The target is acyl-coenzyme A thioesterase 13 from Anthoathecata, possibly a single domain of it: MSQLLPIMKQFLKKFTSVNNFDRLAAPVELIAVNLDGKLKFQWTVDETQVNSYGTLHGGYTSFLADYTTSIALAAINNKNAGVSVDLSVTYLNPAKVGEIVFIETECKKLGKRLAFLEFQLKNSDGKLLATAKHTKFIGNETNLKD

The starting design is a 75-residue minibinder: HLSKGEIAARNARMRWPLLVEFGKVGRKTQRAEERLAENEAEGDPGYAEENRELRAEMASLYEELRAILRAGQQV

The site is mostly helical. One target helix presents L4, I7, M8, F11, K14 and F15, and another presents I71, A74, A75 and I76. Around this hydrophobic surface lie the more polar V33–L35 stretch and the N77–A81 loop. The binder's first helix lays W16, L19 and F22 on the hydrophobic part and reaches the edges with R15, R27 and Q30. Its second helix runs along target Q3, I7, Q10 and F11.

Every structure and effect described here is a model's prediction, and none is measured. Each trial makes swaps in the binder and is compared with the incumbent, the best design up to that point.

Trial 1 makes R27Y, Q30M and Y62Q. R27 hydrogen-bonds to target N78 and the backbone of A75 and I76, Q30 to N34 and L35, and Y62 to the backbone of Q3. The result is much less likely to bind, by the model, which finds no reliable placement for it. Disturbing these polar anchors together may be too much, though their separate costs are unknown.

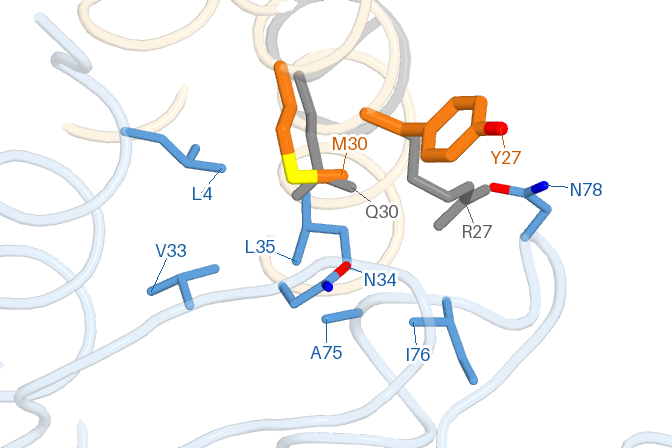
Q30M and R27Y near target N34, L35, I76 and N78, with old side chains gray, new ones orange and target residues blue. Here and below, any dashes link polar atoms that lie close in one sampled model; the text counts only contacts that most of the models share.

Trial 2 pairs L19I with G23P in the first helix. L19 rests on target F11, I71 and A74, while G23 only grazes L35 and A75. The pair is computed to be strongly unfavorable. The binder shifts: P23 meets A74 and A75, I19 keeps only A74, and binder W16 loses S70, I71 and A74. Proline probably distorts the helix, and isoleucine may fit the site poorly.

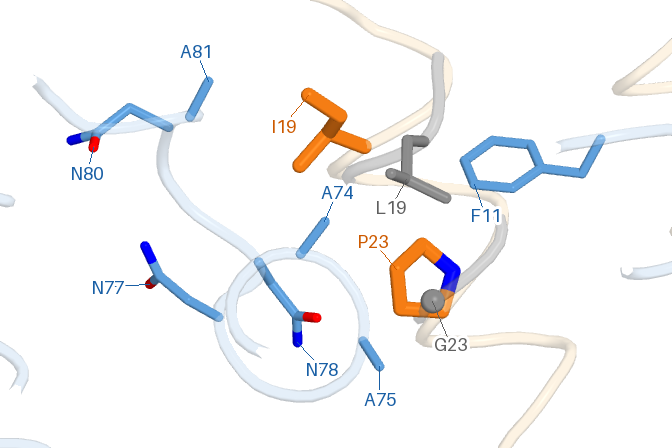
L19I and G23P with target F11, A74, A75 and N78.

Trial 3 combines L18F, L19I and R27S. Both leucines touch target F11, and R27 ties down the A75–N78 segment. By the model, this design is far less likely to bind. F18 retains F11, I19 trades I71 for A75, and S27 makes none of the arginine's hydrogen bonds. Serine's short reach is a plausible cause, as is the altered fit at 19.

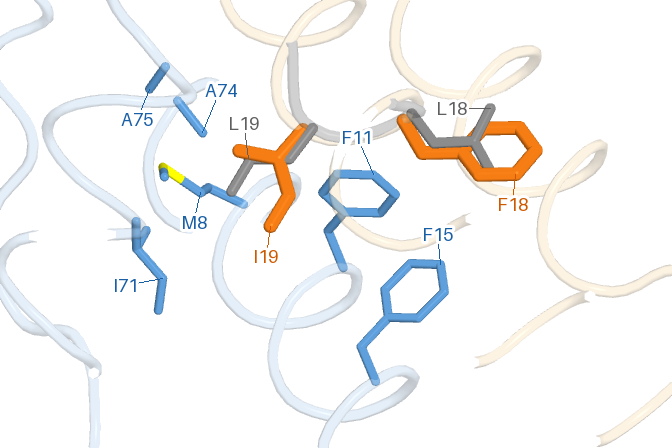
L19I and L18F among target F11, F15, I71, A74 and A75.

Trial 4 introduces G23Y and L65F, replacing the glycine near target A75 and a second-helix leucine that lies against I7. These swaps are computed to be very unfavorable. No trustworthy pose emerges, so crowding by one or both rings is only a guess.

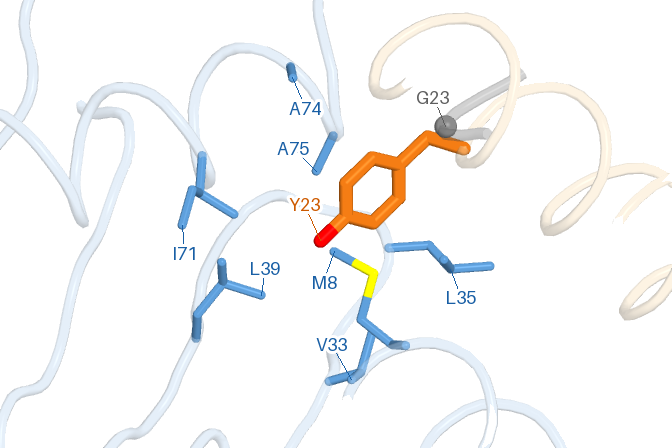
G23Y with target M8, L35, I71 and A75.

In trial 5 the swaps are A12P, L19F and R27F. A12 brushes target N20, L19 sits in the hydrophobic center, and R27 bonds to the edge. Binding becomes much less likely, by the model. P12 has no lasting contact. F19 spreads onto M8, L12, F15 and A75, but F27 merely skims L35, and binder L18 loses F11. The wider hydrophobic contact apparently cannot offset the missing hydrogen bonds or a proline in the helix, and may itself be crowding.

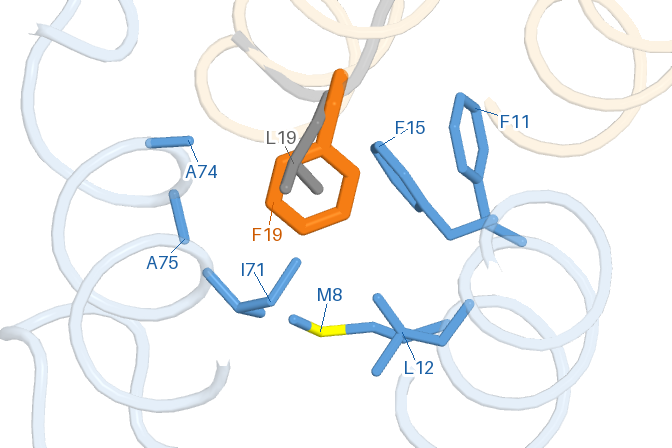
L19F amid target M8, F11, L12, F15, I71, A74 and A75.

Trial 6 tests R15I, L65Y and Q73E. R15 lies across target F15 and V18 and bonds to the backbone of K14; L65 touches I7, and Q73 touches K14. The computed effect is strongly unfavorable, and the binder cannot be placed with confidence. As in trial 4, a ring at 65 is a suspect, but so is losing the long, positive side chain at 15.

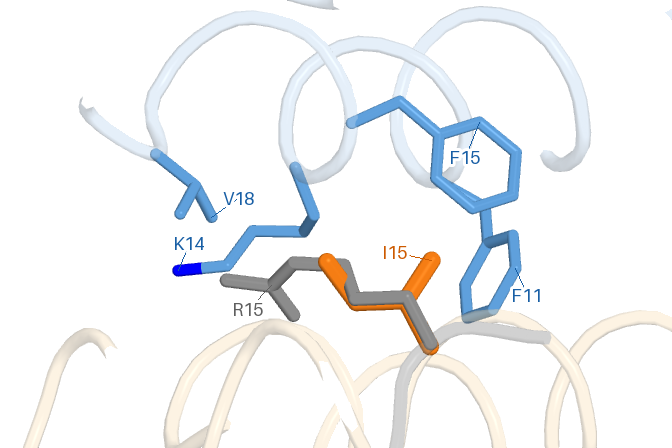
R15I beside target F11, K14, F15 and V18.

Trial 7 brings Q30K, R66I and Q73L. Q30 bonds to target N34 and L35, R66 bonds to Q3 and touches I7, and Q73 leans on K14. The model makes this variant far less likely to bind. K30 leaves N34 for L4 and the backbone of V33, I66 keeps only I7, and L73 stays on K14. Binder F22 also slips off L4. Weaker polar anchoring may contribute, but these modest changes do not fully explain the drop.

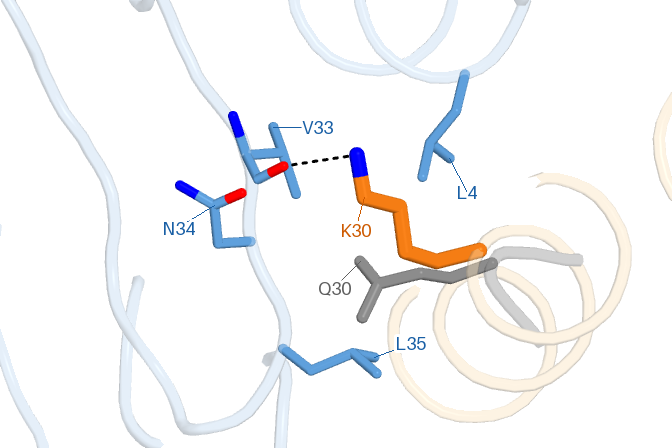
Q30K with target L4, V33, N34 and L35.

Trial 8 makes A12S and G72V. A12 is barely in reach of target N20, and G72, in the second helix, has no consistent target contact. The pair is computed to be favorable, and both swaps pass into the new incumbent. S12 remains peripheral, whereas V72 settles against F11 and K14. Valine probably fills vacant space between the aromatic ring and the lysine's aliphatic stem, though it is never tested alone.

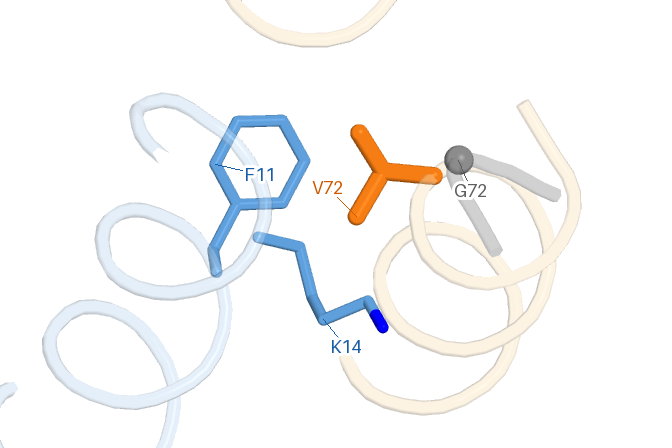
G72V next to target F11 and K14.

Trial 9 applies T29I, S60E and Q74A, all at positions without regular target contact. The design is about as likely to bind as the incumbent, by the model, and is set aside. I29 reaches target L4, while E60 and A74 stay clear. Binder Y62 gains hydrogen bonds to S2 and L4 as R66 loses its bond to Q3, which may amount to an even exchange.

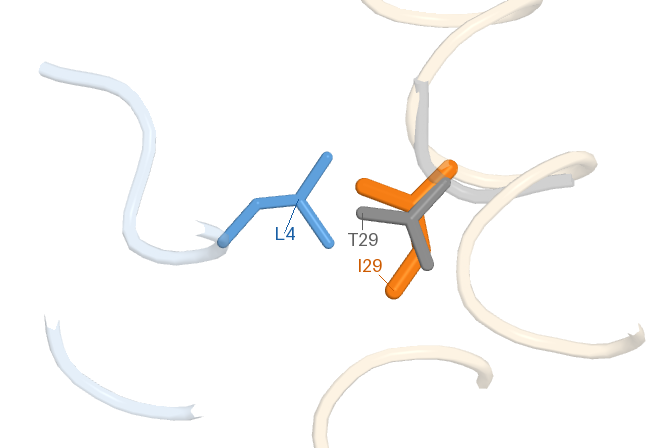
T29I beside target L4.

Trial 10 couples L18M with Q30A. L18 touches target F11, and Q30 bonds to the N34 side chain and L35 backbone. This is computed to be unfavorable. M18 preserves the F11 contact, but A30 gives up N34 and L35 and scarcely reaches L4. The lost hydrogen bonds are the more evident explanation.

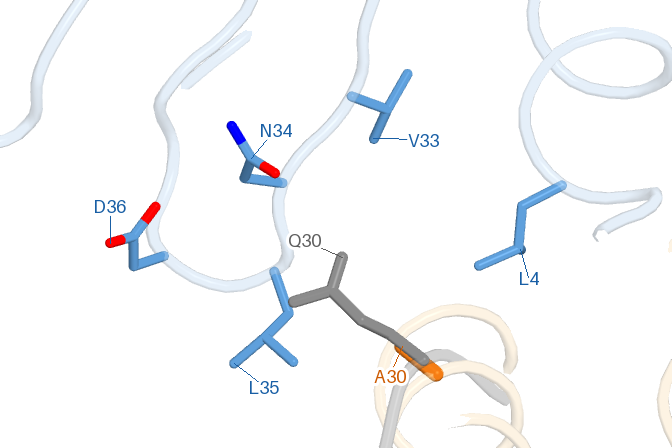
Q30A with target L4, V33, N34, L35 and D36.

Trial 11 makes R15K, V20F and L69M. In the incumbent, R15 contacts target F15 and V18 and forms a salt bridge with D22. V20 touches A74, N78 and N80, and L69 touches I7, Q10 and F11. The computed effect is neutral, and the incumbent stands. K15 keeps only F15, M69 lets go of I7, and F20 extends to K79 and A81. Either these positions tolerate such swaps or the gains and losses cancel.

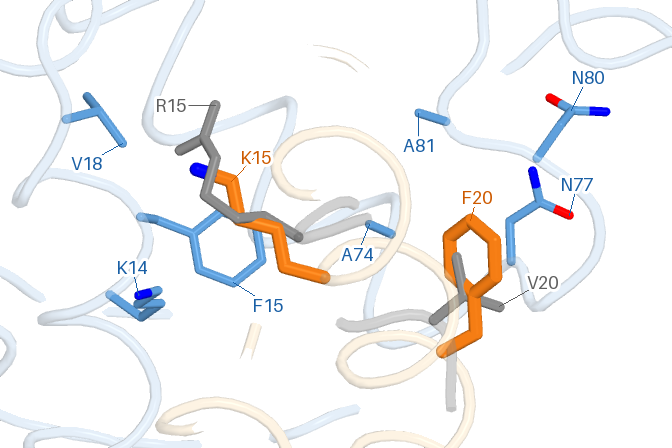
V20F and R15K with target K14, F15, V18, A74, N80 and A81.

Trial 12 returns to T29I, this time with A71E; neither old residue engages the target steadily. By the model, the likelihood of binding is essentially unchanged, and neither swap is kept. E71 makes no stable contact, I29 again meets target L4, and the Y62 and R66 rearrangement recurs. Extra contact at this edge seems to add little.

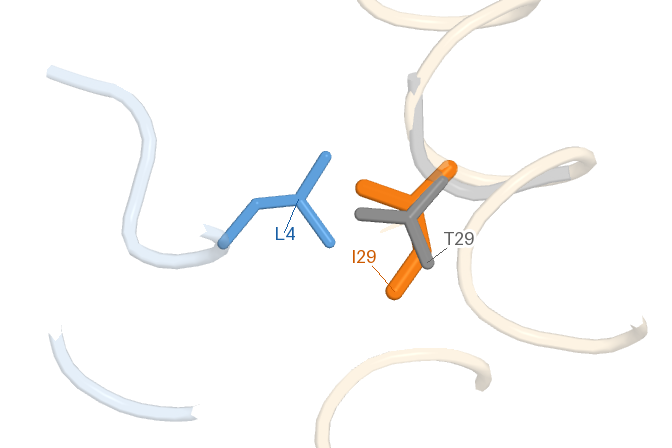
T29I and the neighboring target residue L4.

Trial 13 consists of P17A and E34K in the first helix and E63R in the second. None of the old residues holds a target contact. This design is more likely to bind, by the model, and becomes the incumbent with all three swaps. A17 and R63 remain off the target, and K34 just brushes N34. Binder Q30 exchanges its N34 hydrogen bond for one to the V33 backbone, and R15 loses its salt bridge. The contacts do not explain the gain. Removing proline may steady the helix that carries W16 and L19, or the added positive charge may help.

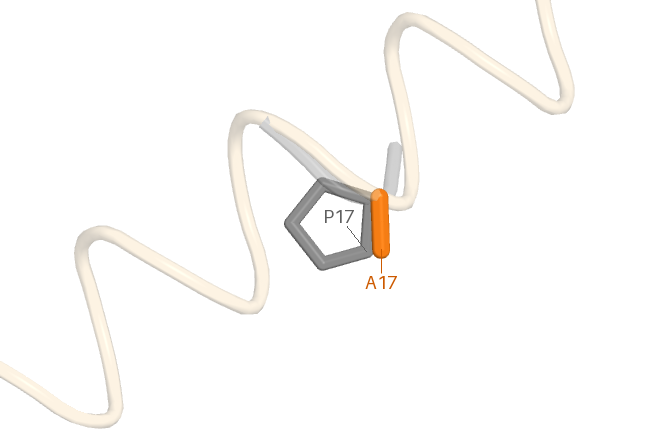
P17A, with no target residue close enough to be drawn.

Trial 14 tries R15T, G23K and R66M. R15 now lies along target K14, F15 and V18, G23 sits close to A75, and R66 contacts Q3 and I7. Together the swaps are computed to be highly unfavorable. K23 hydrogen-bonds to A74, N77 and N78, but the pose moves and binder W16 loses F15, S70 and I71. T15 touches F11 and F15, and M66 disengages. As with proline at 23, a larger residue may be pushing the helix out of its seat.

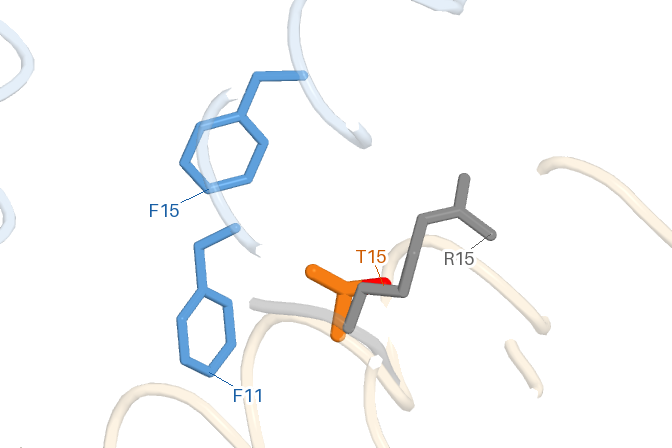
R15T with target F11 and F15, the old binder laid onto the new pose.

Trial 15 makes L19K, K24T and Y62S. L19 is surrounded by target F11, F15, I71 and A74, while K24 and Y62 bond to the backbone of N78 and Q3, respectively. The variant is much less likely to bind, by the model, and has no dependable pose. Burying a charge at 19 is the likeliest problem, although shortening the other side chains may add to it.

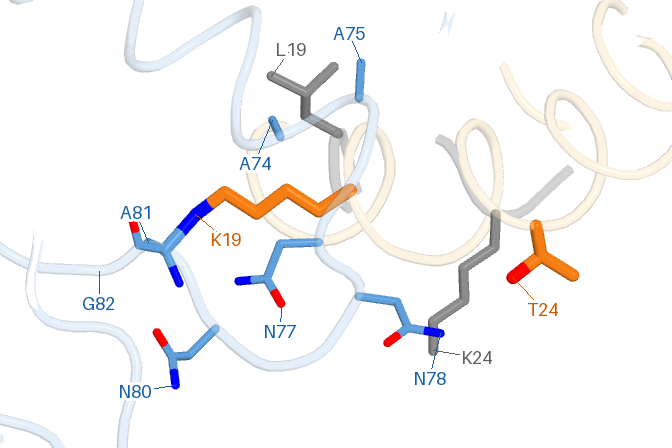
L19K and K24T with target A74, A75, N78 and N80.

Trial 16 joins F22L and L69K. F22 spans target L4, I7, M8 and F11, and L69 covers I7, Q10 and F11. The computed outcome is unfavorable. L22 reaches only M8 and F11, while K69 retains the leucine's partners. The smaller side chain probably leaves the target helix underpacked, and a charge may suit position 69 less well than leucine or methionine.

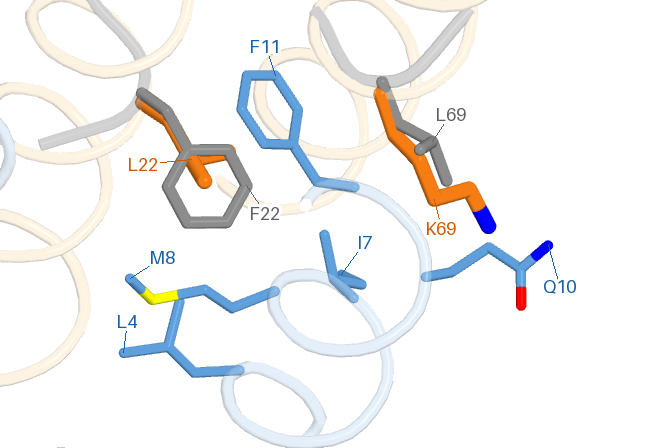
F22L and L69K along target L4, I7, M8, Q10 and F11.

Trial 17 makes G23F and V75W. G23 lightly touches target L35 and A75, and V75, at the binder's tail, grazes K14. By the model, binding is far less likely. W75 finds no steady partner. F23 presses against M8, I71, A74 and A75, while binder W16 loses A74 and L18 loses F11. The ring seems to win its contacts at the expense of its neighbors, again suggesting little room at 23.

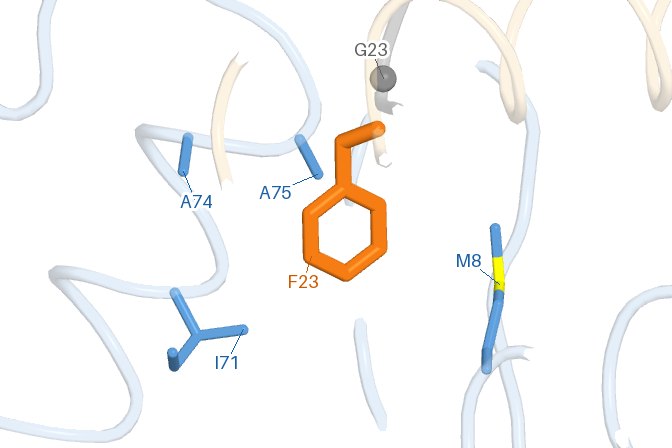
G23F against target M8, I71, A74 and A75.

The best design overall comes from trial 13 and carries A12S, P17A, E34K, E63R and G72V. By the model, it is far more likely to bind than the start, and its interface is predicted with confidence: HLSKGEIAARNSRMRWALLVEFGKVGRKTQRAEKRLAENEAEGDPGYAEENRELRAEMASLYRELRAILRAVQQV

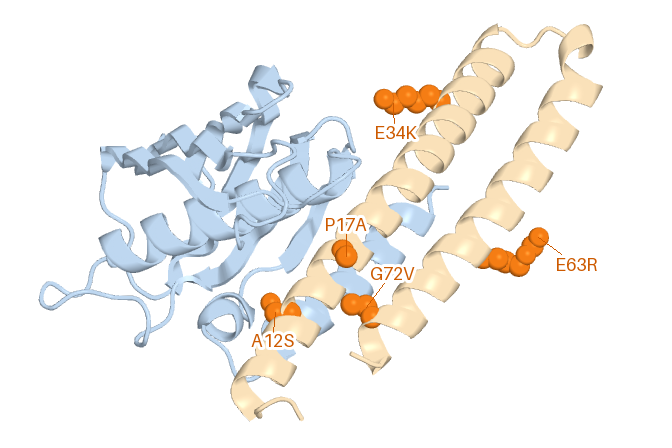
The whole final complex, with the target pale blue, the binder pale orange and side chains that differ from the start as orange spheres.

The predictions favor a closely fitted hydrophobic center, with the caveat that every trial changes several residues at once. Binder W16, L19 and F22 carry that center, covering target L4, I7, M8, F11, F15, I71 and A74. Leucine at 19 and phenylalanine at 22 fare better than the alternatives tried. Position 23 appears to need glycine, since every design with a larger residue there is strongly disfavored. On the second helix, the model prefers leucine to a ring at 65, leucine or methionine at 69, and valine at 72 against target F11 and K14.

At the edges, the predictions favor side chains that can reach and hydrogen-bond to the target backbone: R27 at A75 and I76, Q30 at V33 and L35, and Y62 at Q3. Position 15 seems to suit a long, positive residue lying over target F15, with no need for the D22 salt bridge. Added contact from 20 or 29 brings no evident gain. The changes to avoid are proline in the first helix, charge in the hydrophobic center, loss of the polar anchors, and bulk that makes new contacts while displacing W16.